Engineer: The target is a DUF484 domain-containing protein from Pseudomonadota: MKPEEVAFYLRNNPQFFDDYAEMLAEIRIPHPYDGRAISISERQIASLREKNGQLQQRLHELISIGENNDAIGEKMHRLTVALVSFNTLETMLQGLYDHLRDDFSISHAVIRLWFPYEISRKKPRLEFTPVSDAVRVLIDNMKRPYCGSLLADEIKQWFGQDAKRLQSFSLIPLRRNQPIGLLAMGSPSLERFYPDMGTLYLERLGELIASTLARLTDYRIDLPAHAPPQS

The starting design is a 79-residue minibinder: SNLDPYEWDVKKVVKFEELTVYELVSKEGYALYVVYEGERIIWALLKLPGETALEKVDLRQAEDVAEEAIRRYRAREAQ

Modelled complex:
């Protein structure tokens, strides 16, 4: 008689457990962790305790994720209110760097912009320093923000003398329908921008910054597309 | 034509996770930017001499140019 046939019979004939209760009470089976002979009931309790422990661990993980998401949401809301309130490019950029430092604990942030703006007739800004076409094409092909320890040499140089102390980086493409720039962030902690971290808030940050830049510079998305379809 | 595989050399390589961008240049001043995801070409853009605009080009033609130029580039780097 095959084990599957016995299992099928028992599932479909629960009266067996009542009819043969004395026999079942005498059956001993190995304990799942130490191999001691235990009753069927003791084995079931051990299994249920293990499953309960696993479920409690999963619940704790979900609660922790939810609390982290709430904290990020509050920081993003404060930033959004600030961005809506800025009236000049200069105050927006300074306010953004201040928020990244004060609310997000990001002390090393660099922005590069490459949309058409009349910078030749205005005071030069570091953010409009030319970026190579190879880097612009790379950024245009990124599907989501990057977090990790590796960075192209050209971008790493944007951090100046501090570049050698930085251990992890994030890259956020700034785009509307097409890329208009890049936010690069660095941290001396390897754990700040780790490869498997969620990037949803970084995507939203990029969208907020790009939209605010468009508002403050009267920029419209007229530039030719030069990236593959994103979806 | 401008897509002759032996008229192009790798000038710059930018790598980032699964993405690699090769900047290929011709002696006439054309630039071809080819984007690889792993080992698969996914995008190609041509820059005309003296222009700032980049125009999409046929991936198959760009791949033929890129593979030869990259092969020569890698051979030089291995020495």
């Amino acid at each position: 008689m095959k084990p599957e046939e016995v299992a099928f019979y028992l599932r479909n004939n629960p009266q067996f457990f009542d009819d043969y209760a004395e026999m079942l009470a005498e059956i001993r089976i190995p304990h799942p962790y130490d191999g001691r002979a235990i009753s069927i009931s003791e084995r079931q309790i051990a299994s249920l305790r293990e499953k309960n422990g696993q479920l409690q661990q999963r619940l704790h993980e979900l609660i922790s994720i939810g609390e982290n998401n709430d904290a990020i949401g509050e920081k993003m809301h404060r930033l959004t209110v600030a961005l809506v309130s800025f009236n000049t490019l200069e105050t927006m950029l300074q306010g953004l760097y201040d928020h990244l430092r004060d609310d997000f604990s990001i002390s090393h942030a660099v922005i590069r912009l490459w949309f058409p703006y009349e910078i030749s007739r205005k005071k030069p800004r570091l953010e409009f320093t030319p970026v190579s076409d190879a880097v612009r094409v790379l950024i245009d092909n990124m599907k989501r923000p990057y977090c990790g320890s590796l960075l192209a040499d050209e971008i790493k140089q944007w951090f100046g003398q501090d570049a050698k102390r930085l251990q992890s980086f994030s890259l956020i493409p700034l785009r509307r329908n097409q890329p208009i720039g890049l936010l690069a962030m660095g941290s001396p902690s390897l754990e700040r921008f780790y490869p498997d971290m969620g990037t949803l808030y970084l995507e939203r940050l990029g969208e907020l910054i790009a939209s605010t830049l468009a508002r403050l510079t009267d920029y419209r998305i007229d530039l030719p597309a030069h990236a593959p379809p994103q979806s | 034509s401008n897509l002759d595989p032996y008229e192009w050399d790798v000038k710059k390589v930018v790598k980032f996770e699964e993405l690699t961008v090769y900047e290929l240049v011709s002696k006439e001043g054309y630039a071809l930017y080819v984007v690889y995801e792993g080992e698969r070409i996914i995008w190609a853009l041509l820059k005309l001499p003296g222009e700032t605009a980049l125009e999409k080009v046929d991936l198959r033609q760009a791949e033929d140019v890129a593979e030869e130029a990259i092969r020569r580039y890698r051979a030089r780097e291995a020495q």

How does it sit?

Analyst: All structures and outcomes here are computed predictions, plausible but unverified by measurement. The binder lays four strands against the target. Its V14, F16, L19 and V21 cover a largely nonpolar patch around target A134, V137 and L138. At the rim, binder K12 and K47 form salt bridges with target E154 and D133, respectively.

Engineer: Call the best design so far the parent. How does L19G/V21F affect the bound state?

Analyst: It is predicted to be greatly destabilised, so the parent stays. Both second-strand residues originally touch target L138, and the variant has no reliable pose. Glycine may leave a cavity while phenylalanine crowds the target helix.

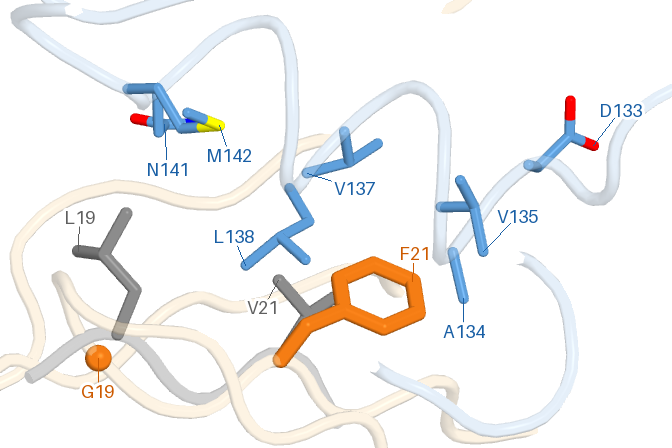
L19G/V21F overlaid on the parent's pose near target A134, V137, L138 and N141, with old side chains gray, new ones orange and target residues blue. Only one of the repeated predictions is pictured each time, with dashes for its possible hydrogen bonds; the description keeps to bonds found in a majority of the models.

Engineer: Does E17G/W43N undermine what the parent does well?

Analyst: No, predicted binding improves greatly, making this the new parent. Binder position 43 trades contact with target P228 and P229 for a hydrogen bond to target N141, a natural partner for a small amide. The loop glycine largely releases target Y146. Binder V14 also reaches target L138, while binder Y33 loses its hydrogen bond to target D133. Neither substitution can take sole credit.

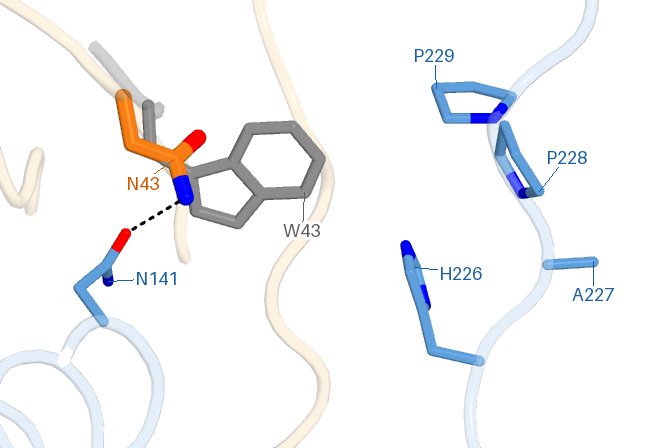
W43N with target N141, P228 and P229.

Engineer: Does K15M/L45I compromise binding?

Analyst: Yes, predicted binding falls, and the pair is dropped. Binder position 15 only grazes the target either way, and isoleucine at 45 keeps leucine's contact with target V137. The contacts don't explain the loss.

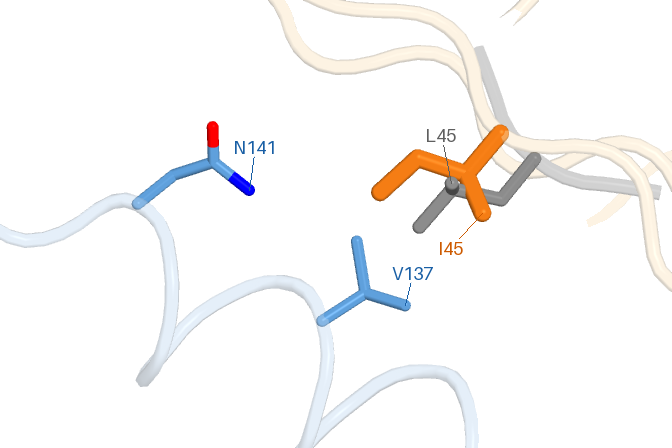
L45I with target V137 and N141.

Engineer: What consequence does F16Q/V21A have?

Analyst: Binding is predicted to strengthen, and both substitutions carry forward. On the first strand, glutamine keeps phenylalanine's contacts with target L138, Y146 and L171, adds L151, and hydrogen-bonds to the target backbone at L150 and A152. Satisfying those backbone groups plausibly helps, though this step doesn't isolate it. Binder A21 retains only target L138, and binder Y33 regains its hydrogen bond.

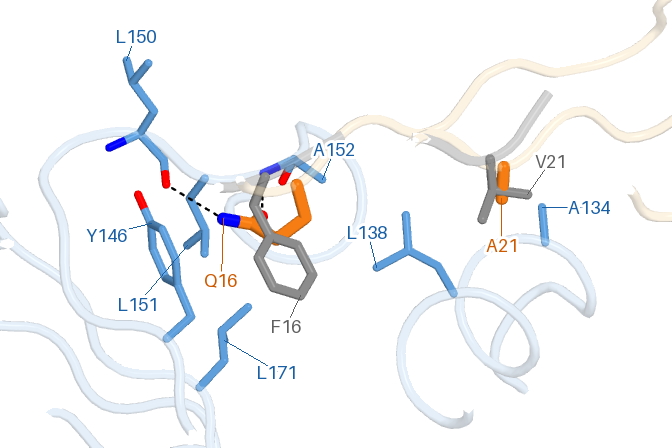
F16Q/V21A with target L138, Y146, L150, L151, A152 and L171.

Engineer: Explain briefly how L19F/N43I changes binding.

Analyst: It sharply erodes predicted binding, so the parent stands. Phenylalanine meets target L138 and M142 as leucine does. Isoleucine still touches target N141, but its side chain cannot hydrogen-bond, and binder V35 loses contact with that residue. The missing bond, the bulkier ring or both may be responsible.

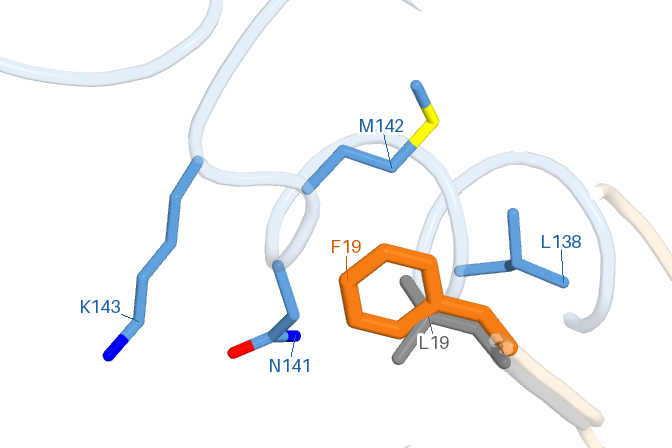
L19F with target L138, N141 and M142.

Engineer: How would you characterise the impact of Y33H/L45A on the bound state?

Analyst: Its computed stability is about the same, and the parent stays. Histidine remains against target D133 and V137 but gives up tyrosine's hydrogen bond and its contact with target A134. Alanine falls short of target V137. Those lost contacts appear dispensable.

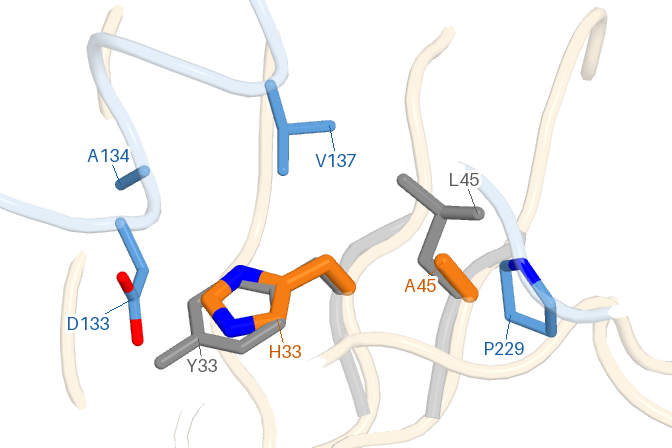
Y33H/L45A with target D133, A134 and V137.

Engineer: Does K15P/E39P undermine the parent's hold?

Analyst: No, it is predicted to keep pace, without replacing the parent. Binder position 15 still only brushes the target, and loop position 39 stays clear. Binder V35 gains contact with target V137, while binder Y33's hydrogen bond disappears, again at no evident cost.

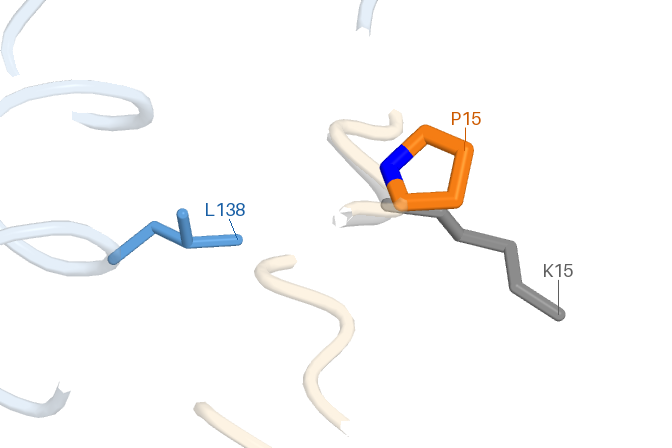
K15P with target L138.

Engineer: Does L19K/V35N compromise binding relative to the parent?

Analyst: Yes, severely in the prediction, and it is set aside. In the parent, L19 rests against target L138 and M142, and V35 against target N141. The variant cannot be placed with confidence. Burying a charge is probably costly, and asparagine suits a strand less well than valine.

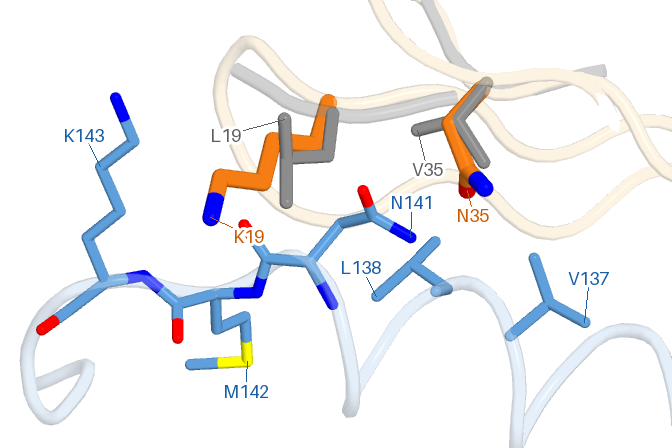
L19K/V35N overlaid on the parent's pose near target L138, N141 and M142.

Engineer: What does L19R/N43S do to binding?

Analyst: Binding is expected to weaken, so neither substitution is kept. Arginine hydrogen-bonds to the backbone of target N141 but abandons leucine's nonpolar contacts. The shorter serine loses asparagine's hydrogen bond to that same residue. The new bond apparently cannot repay those losses.

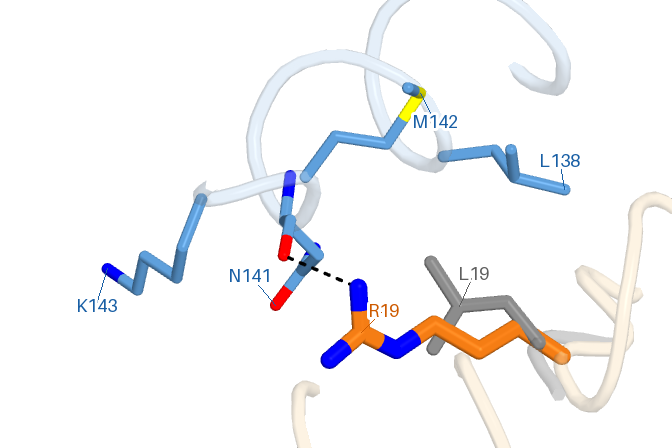
L19R with target L138, N141 and M142.

Engineer: How does K12A/A21V change binding?

Analyst: It leaves predicted binding roughly as is, and the parent remains. Alanine removes lysine's hydrogen bond to target S132 and salt bridge to target E154. Valine regains target A134 and V137, while binder V14, L19 and N43 each shed some contact. Either both positions are tolerant or their effects cancel.

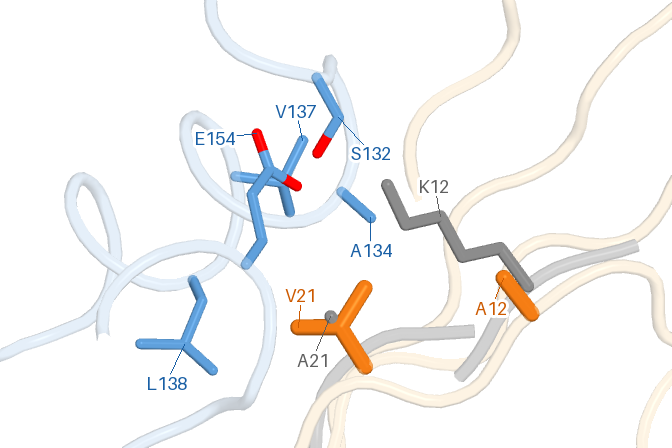
K12A/A21V with target S132, A134, V137, L138 and E154.

Engineer: What is the impact of V14I/I42L on the bound state?

Analyst: Its modelled stability is essentially unaltered, so the parent stays. Isoleucine at 14 covers target A134, V135 and L138 just as valine does, suggesting room for either branched side chain. Binder position 42 still skims target N141, and binder K12 loses its bond to target S132.

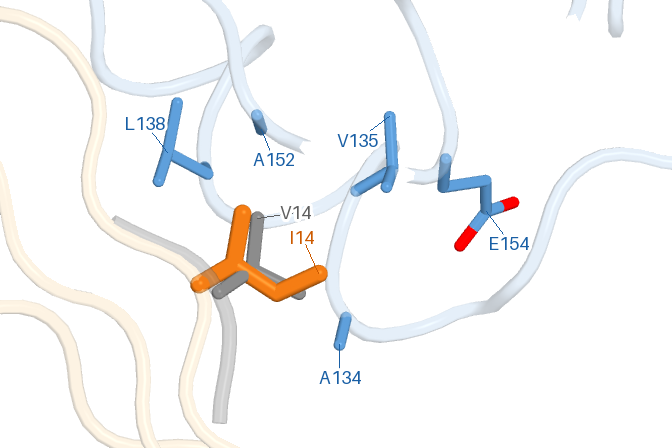
V14I with target A134, V135 and L138.

Engineer: Does E23Y/L54V undermine what the parent achieves?

Analyst: Yes, predicted binding is weaker, and the pair is discarded. Binder position 23 hardly meets target A134 either way, and loop position 54 shifts its glancing contact from target V137 to H226. Binder Y33 loses target A134, but that is tolerated in Y33H/L45A, so the cause is unclear.

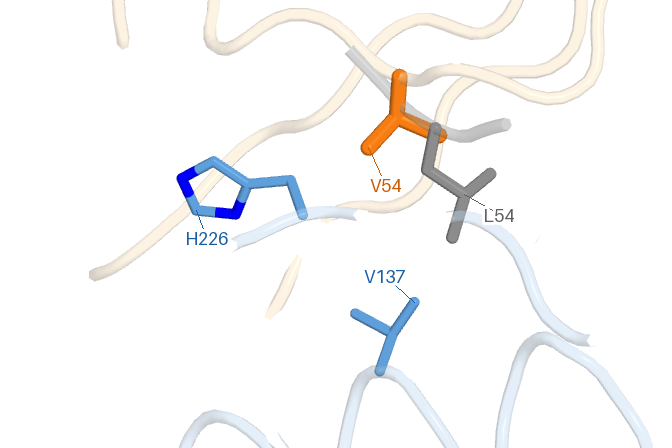
L54V with target V137 and H226.

Engineer: Is binding compromised by D4R/K27E?

Analyst: No, it is predicted to roughly match the parent, which stays. Both charge reversals lie in binder loops with no lasting target contact before or after, which probably explains the indifference.

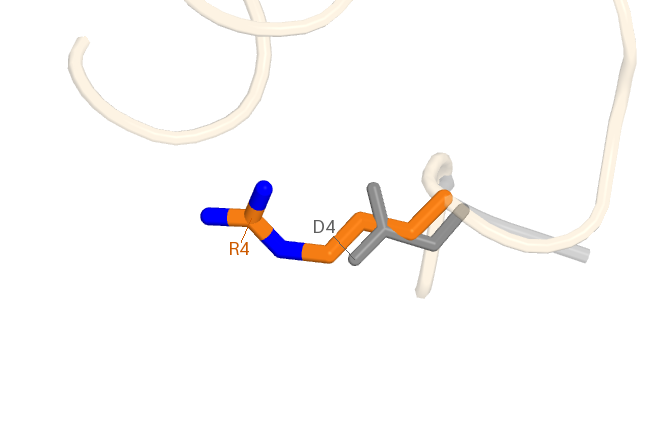
D4R, with no target residue near enough to draw.

Engineer: What consequence does K12E/E23D have?

Analyst: Practically none for predicted binding, and the parent is retained. Glutamate at 12 replaces the salt bridge with a like charge near target E154, while position 23 still grazes target A134. Together with the K12A variant, this suggests the bridge matters little, perhaps because water screens it.

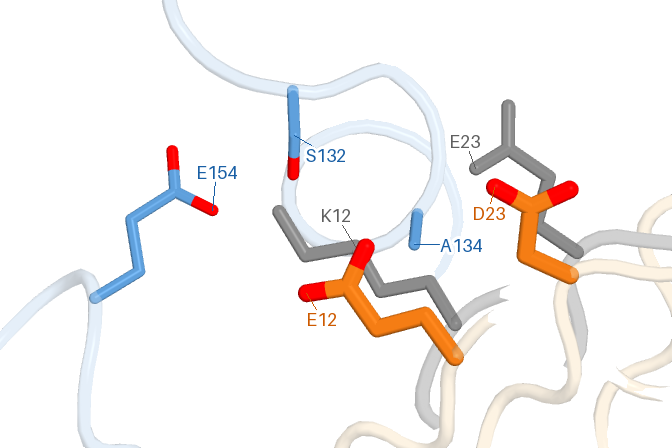
K12E/E23D with target S132, A134 and E154.

Engineer: Explain how E23V/V35N changes binding.

Analyst: It greatly erodes predicted binding, and the parent stands. The parent's E23 scarcely reaches target A134, whereas its V35 sits against target N141. No dependable pose emerges for the variant. Both V35N variants share that result, which implicates the substitution, although it never appears alone.

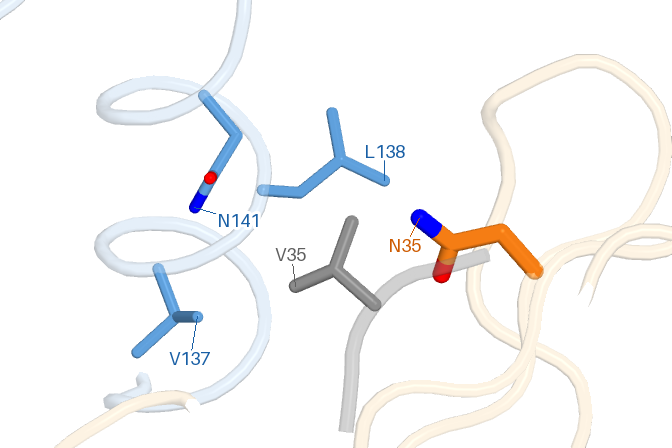
V35N overlaid on the parent's pose near target V137, L138 and N141.

Engineer: Which design ranks best overall?

Analyst: The one carrying F16Q/E17G/V21A/W43N, predicted to bind far better than the start: SNLDPYEWDVKKVVKQGELTAYELVSKEGYALYVVYEGERIINALLKLPGETALEKVDLRQAEDVAEEAIRRYRAREAQ

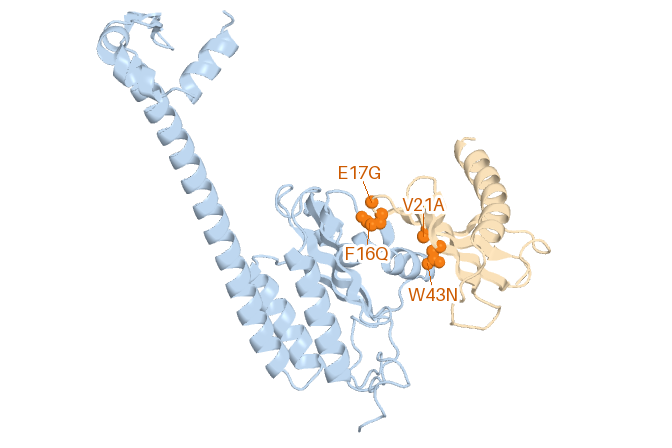
The final complex, with the target pale blue, the binder pale orange and side chains that differ from the start as orange spheres.

Engineer: What does this target want from a binder?

Analyst: The predictions favor compact nonpolar side chains over target A134, V135, L138 and M142: valine or isoleucine at binder position 14, leucine at 19, and alanine or valine at 21. Beside these, they favor binder Q16 bonding to the target backbone at L150 and A152, and binder V35 and N43 meeting target N141, with glycine at 17 accompanying N43. The rim contacts of binder K12 and Y33 look negotiable.

Because the substitutions come in pairs, individual preferences are inferences. Still, the predictions argue against glycine, phenylalanine or a positive charge at binder position 19, a bulky ring at 21, asparagine at 35, and giving up the hydrogen-bonding amide at 43.